Researcher: Which surface of ribonuclease VapC15 from Mycobacterium tuberculosis does this nanobody cover?

Target: MIVDTSVWIAYLSTSESLASRWLADRIAADSTVIVPEVVMMELLIGKTDEDTAALRRRLLQRFAIEPLAPVRDAEDAAAIHRRCRRGGDTVRSLIDCQVAAMALRIGVAVAHRDRDYEAIRTHCGLRTEPLF

Starting binder: QWQLVESGGGLVQAGGSLRLSCTASGFTLSRYGPGWYRQTAGNEREWVAFIFRPGLLLYADSVKGRFTISRDNAKNTVYLQMNSLKPEDTAVYYCAALDLGGDGHGHWGQGTPVTVSS

Modeller: It covers a largely helical patch, where target Y11, L12, L55 and L59 offer hydrophobic surface alongside charged E16, D51, R56, R58 and R62. Binder F50, F52, L56 and L58 in CDR2 rest against it, as do L98 and L100 in CDR3. Numbering is sequential along each chain, without an antibody scheme. All structures and outcomes here are computed, and none is confirmed by experiment.

Researcher: With the starting binder as the reference, what's the likely effect of G102P?

Modeller: Likely a loss in binding, so the reference stays. G102 in CDR3 only grazes target K47 and T48. Proline rests on target I9 and makes a backbone hydrogen bond to K47, but binder L58 loses contact with target R62. Stiffening the loop may disturb the fit elsewhere.

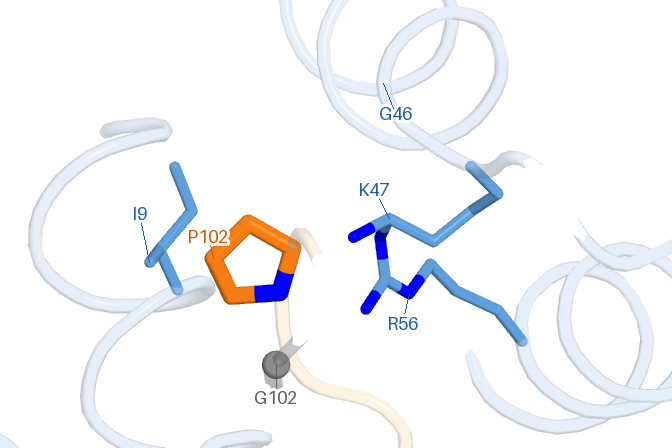
G102P near target I9, K47 and R56, with the old binder laid onto the new pose, the old side chain gray, the new one orange and target residues blue. Throughout, dashed lines are the polar contacts of just the one model drawn; the text follows the consensus of the predictions, so the two can differ.

Researcher: Briefly: P54D+L56F and binding?

Modeller: No real effect is predicted, and the pair is not kept. In CDR2, P54 skims target A24, I27 and A28, whereas aspartate hydrogen-bonds to Y11 and sits against Y11 and A24. Phenylalanine at binder position 56 keeps target L59 and reaches I27, but gives up Y11 and R62. These changes may offset each other.

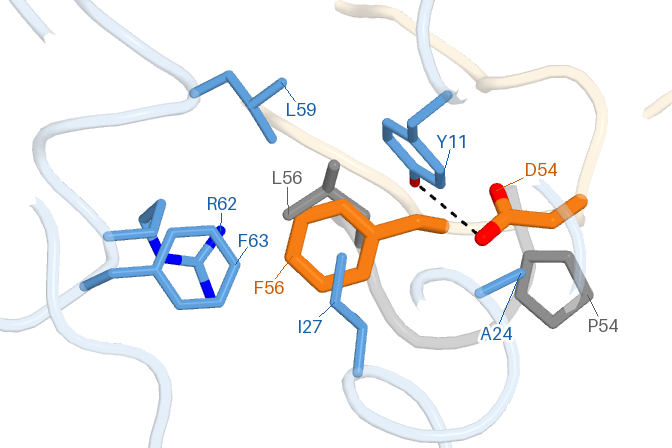
P54D+L56F with target Y11, A24, I27, L59 and R62.

Researcher: Can you tell me whether F52L improves affinity?

Modeller: No, predicted affinity drops sharply, and F52 stays. Its ring lies against target Y11 and L12, and with leucine the binder cannot be placed reliably. The broad aromatic face probably anchors CDR2 in a way a smaller, branched side chain cannot.

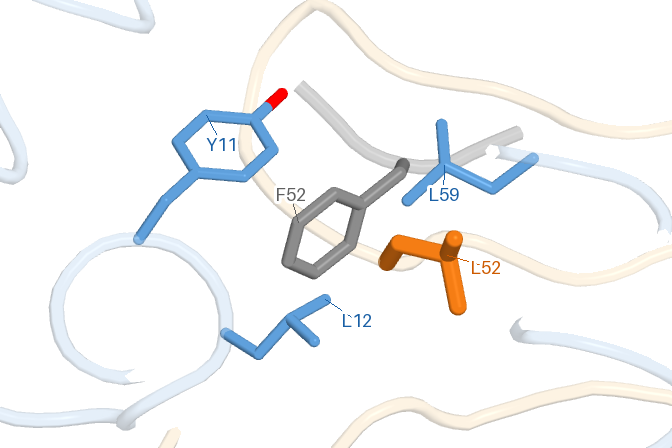
F52L with target Y11, L12 and L59.

Researcher: I'm deciding whether to order P54D alone. Does it bind better or worse than the reference?

Modeller: Better, by prediction, and it becomes the reference. Aspartate again replaces proline's glancing contacts with a hydrogen bond to target Y11 and packing against Y11 and A24. Binder R53 shifts from target Y11 to the T14 backbone, and binder F52 gains target L59. A carboxylate suits a tyrosine hydroxyl, which plausibly explains the gain and suggests that L56F cancels it in the paired variant.

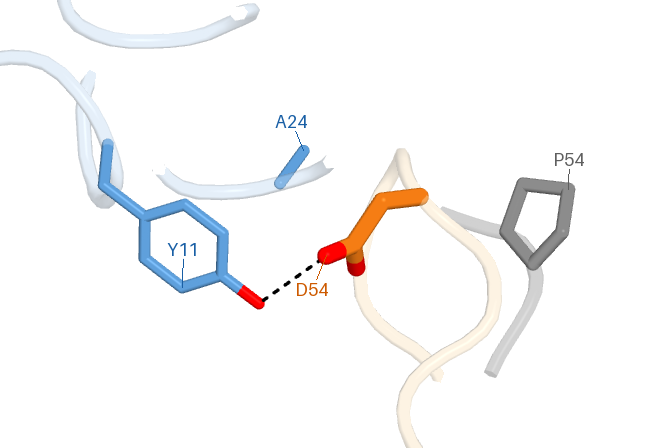
P54D with target Y11 and A24, the old binder laid onto the new pose.

Researcher: Is P34S+H105S predicted to strengthen or weaken binding?

Modeller: Predicted to strengthen it, so both edits join the reference. Neither position 34 in CDR1 nor 105 in CDR3 touches the target consistently, before or after. Elsewhere, binder Y37 gains a hydrogen bond to the target D51 backbone, and binder L56 meets target I27. The serines may help the loops settle, but neither can be credited separately.

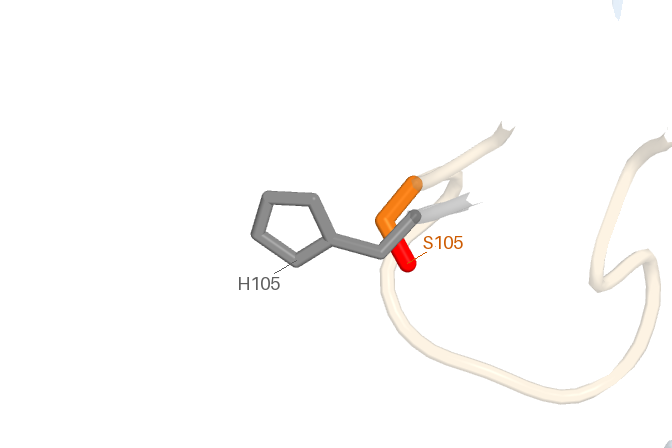
H105S, with no target residue close enough to be drawn.

Researcher: What does F50W+Y59Q do to binding?

Modeller: It slightly strengthens predicted binding, and this variant becomes the reference. In CDR2, tryptophan covers target L55 as phenylalanine does, while glutamine, like tyrosine, only brushes target R58. The contacts do not explain the small gain.

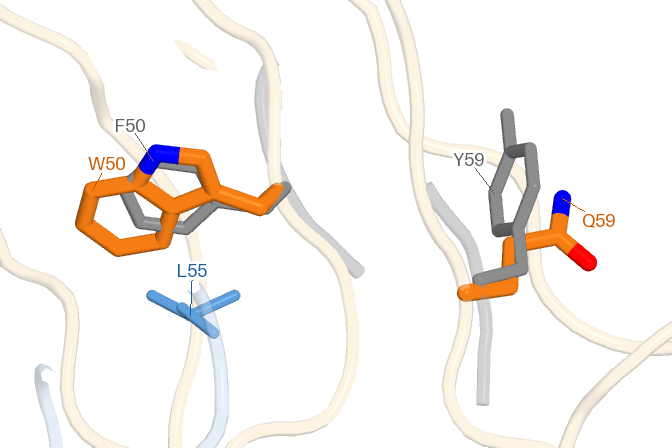
F50W+Y59Q with target L55.

Researcher: What's the likely effect of L57Y+L58Y?

Modeller: Likely a large loss in binding, so both CDR2 leucines stay. Binder position 57 loses its backbone hydrogen bond to target R62. At binder position 58, tyrosine retains leucine's neighbours, target R58, L59 and R62. The bulkier rings may displace this stretch of backbone, though the pair cannot show which edit is responsible.

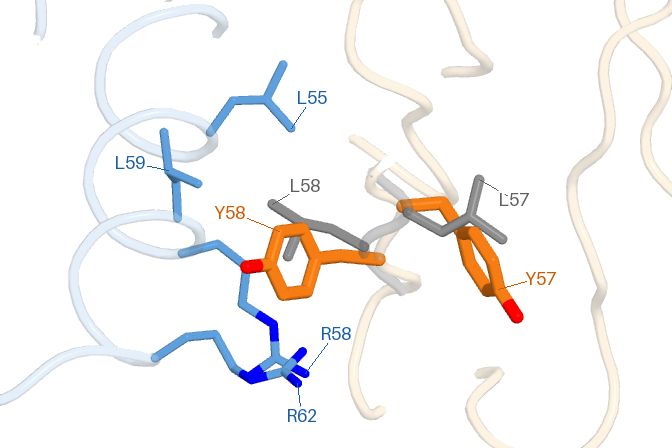
L57Y+L58Y with target L55, R58, L59 and R62.

Researcher: Briefly: G101Q+D103Y and binding?

Modeller: The pair is expected to impair it and is dropped. In CDR3, glutamine keeps glycine's backbone hydrogen bond with target L12 and adds contacts with L12, S13 and R56. Tyrosine lies against target K47 and bonds to it backbone to backbone, where aspartate hardly reaches. However, binder Y37 loses its bond to target D51, while binder F52 and L100 leave target L12 and T52, respectively. The added bulk may unseat more valuable contacts.

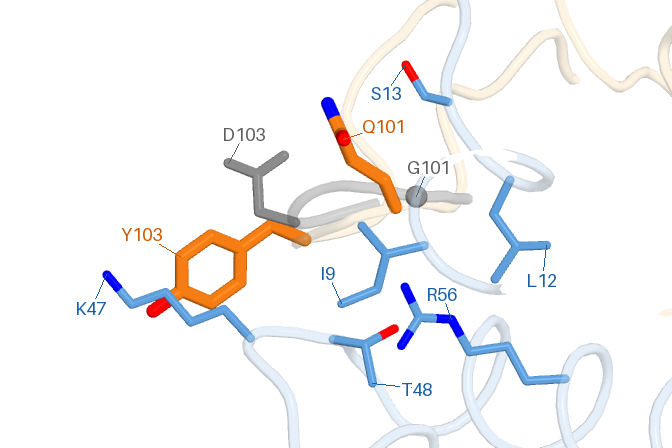
G101Q+D103Y with target L12, S13, K47 and R56.

Researcher: Does G102E+G104P improve affinity?

Modeller: No, computed affinity is steady, and the reference stands. Glutamate forfeits G102's backbone hydrogen bond to target R56 and only skims I9 and K47. Proline settles against target K47 and T52, where G104 just grazes T52, and binder D99 gains hydrogen bonds to target T14. This looks like an even trade within CDR3.

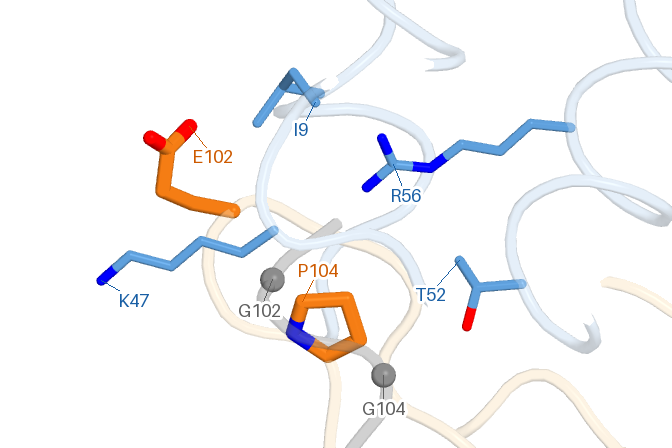
G102E+G104P with target I9, K47, T52 and R56.

Researcher: If I order L58Y alone, should I expect better or worse binding than the reference?

Modeller: Far worse, by prediction, so leucine stays. Tyrosine still contacts target R58, L59 and R62, and even adds a hydrogen bond to the L59 backbone. The contacts do not explain the loss, though a rigid ring may fit this helix poorly. L58Y evidently causes a large predicted drop without L57Y.

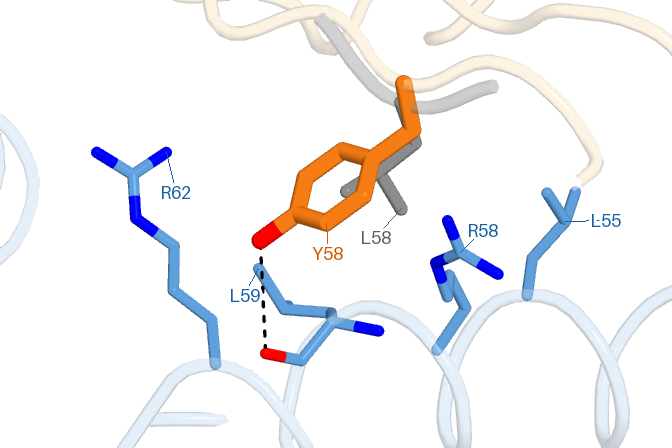
L58Y with target L55, R58, L59 and R62.

Researcher: Is W50F+G102E predicted to strengthen or weaken binding?

Modeller: Neither; predicted binding stays about the same, and the reference is unchanged. Either ring at binder position 50 covers target L55, while glutamate exchanges glycine's backbone bond to target R56 for contact with I9. Salt bridges from binder R45 to target D51 and binder D61 to target R58 disappear. New contacts, including binder F52 against target L55, may compensate.

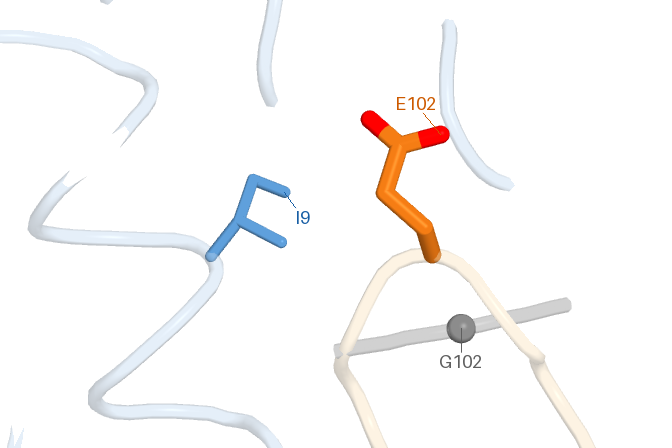
G102E with target I9.

Researcher: What does L57I+G102P do to binding?

Modeller: Nothing notable; modelled binding holds steady, and neither edit is kept. Isoleucine preserves the backbone bond to target R62, while proline trades the bond to target R56 for contact with I9. Since G102P alone sets the starting binder back, its cost seems to depend on the surrounding sequence, or L57I may offset it.

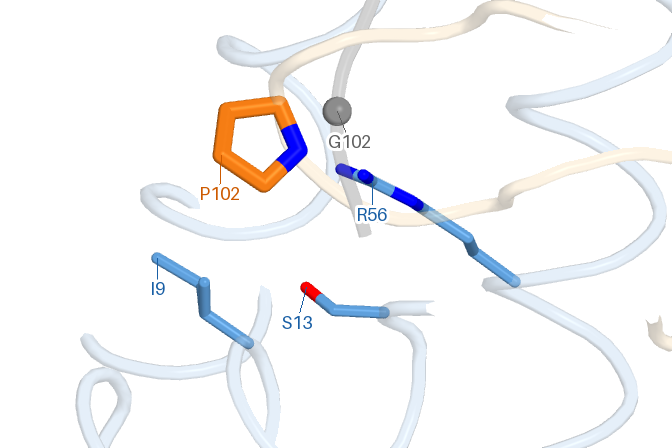
G102P with target I9, S13 and R56.

Researcher: What's the likely effect of W50F alone?

Modeller: Likely no real change, so W50 remains. Both rings lie on target L55. Salt bridges to target E16 and R58 go, while the CDR3 backbone gains hydrogen bonds to target K47. Phenylalanine appears large enough here, so the slight gain from F50W+Y59Q cannot be assigned to tryptophan alone.

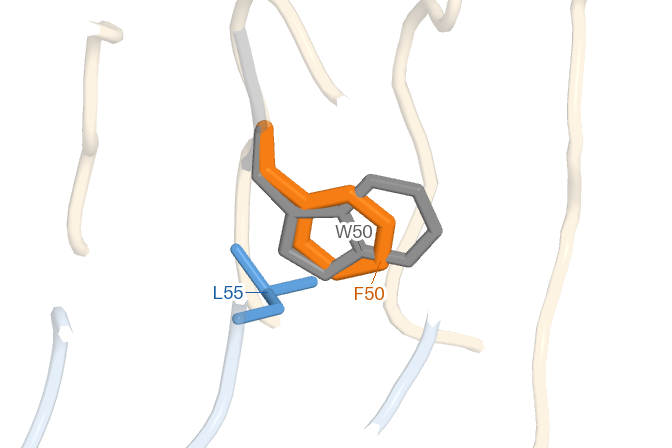
W50F with target L55.

Researcher: Briefly: L58V+D99H and binding?

Modeller: The pair is predicted to impair it, and the reference holds. Valine keeps target R58 but loses leucine's contacts with L59 and R62. Histidine in CDR3 rests on target T14 just as aspartate does. Valine's shorter reach is the likelier cause, although no variant separates the edits.

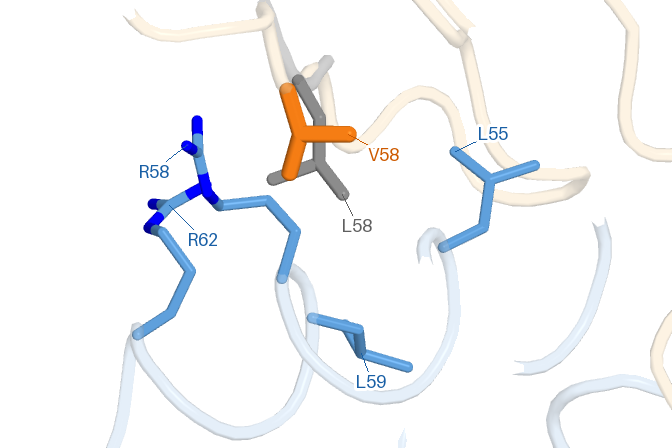
L58V with target L55, R58, L59 and R62.

Researcher: Which design is best overall?

Modeller: The one carrying P34S+F50W+P54D+Y59Q+H105S. Its predicted binding is far better than the starting binder's, and its interface is modelled with confidence.

Final binder: QWQLVESGGGLVQAGGSLRLSCTASGFTLSRYGSGWYRQTAGNEREWVAWIFRDGLLLQADSVKGRFTISRDNAKNTVYLQMNSLKPEDTAVYYCAALDLGGDGSGHWGQGTPVTVSS

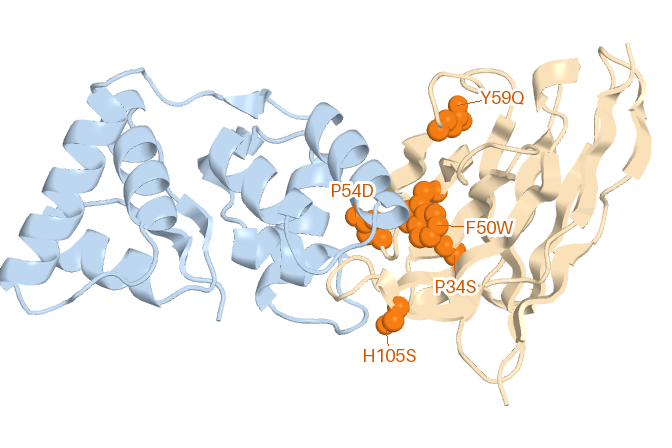
The whole final complex, with the target pale blue, the binder pale orange and side chains that differ from the start as orange spheres.

Researcher: What does this target want from a binder?

Modeller: The predictions favor a closely fitted hydrophobic CDR2. That means phenylalanine at binder position 52 against target L12 and L59, leucine at 58 across target R58, L59 and R62, and either phenylalanine or tryptophan at 50 over target L55. They also favor aspartate at binder position 54 to hydrogen-bond with target Y11, and serines at 34 and 105, taken together.

Around that core, binder R45, R53 and D61 pair with the opposite charges of target D51, E16 and R58, though these bridges appear replaceable. In CDR3, binder L100 covers target L12, T52 and L55, while the neighbouring glycines offer backbone hydrogen bonds to target L12 and R56.

The predictions argue most strongly against leucine at binder position 52 and tyrosine at 58. They also disfavor L58V+D99H, G101Q+D103Y and apparently L56F, while proline or glutamate at 102 shows no benefit. Extra contacts alone do not assure better predicted binding on this surface, and preserving the fit of the core appears to matter more.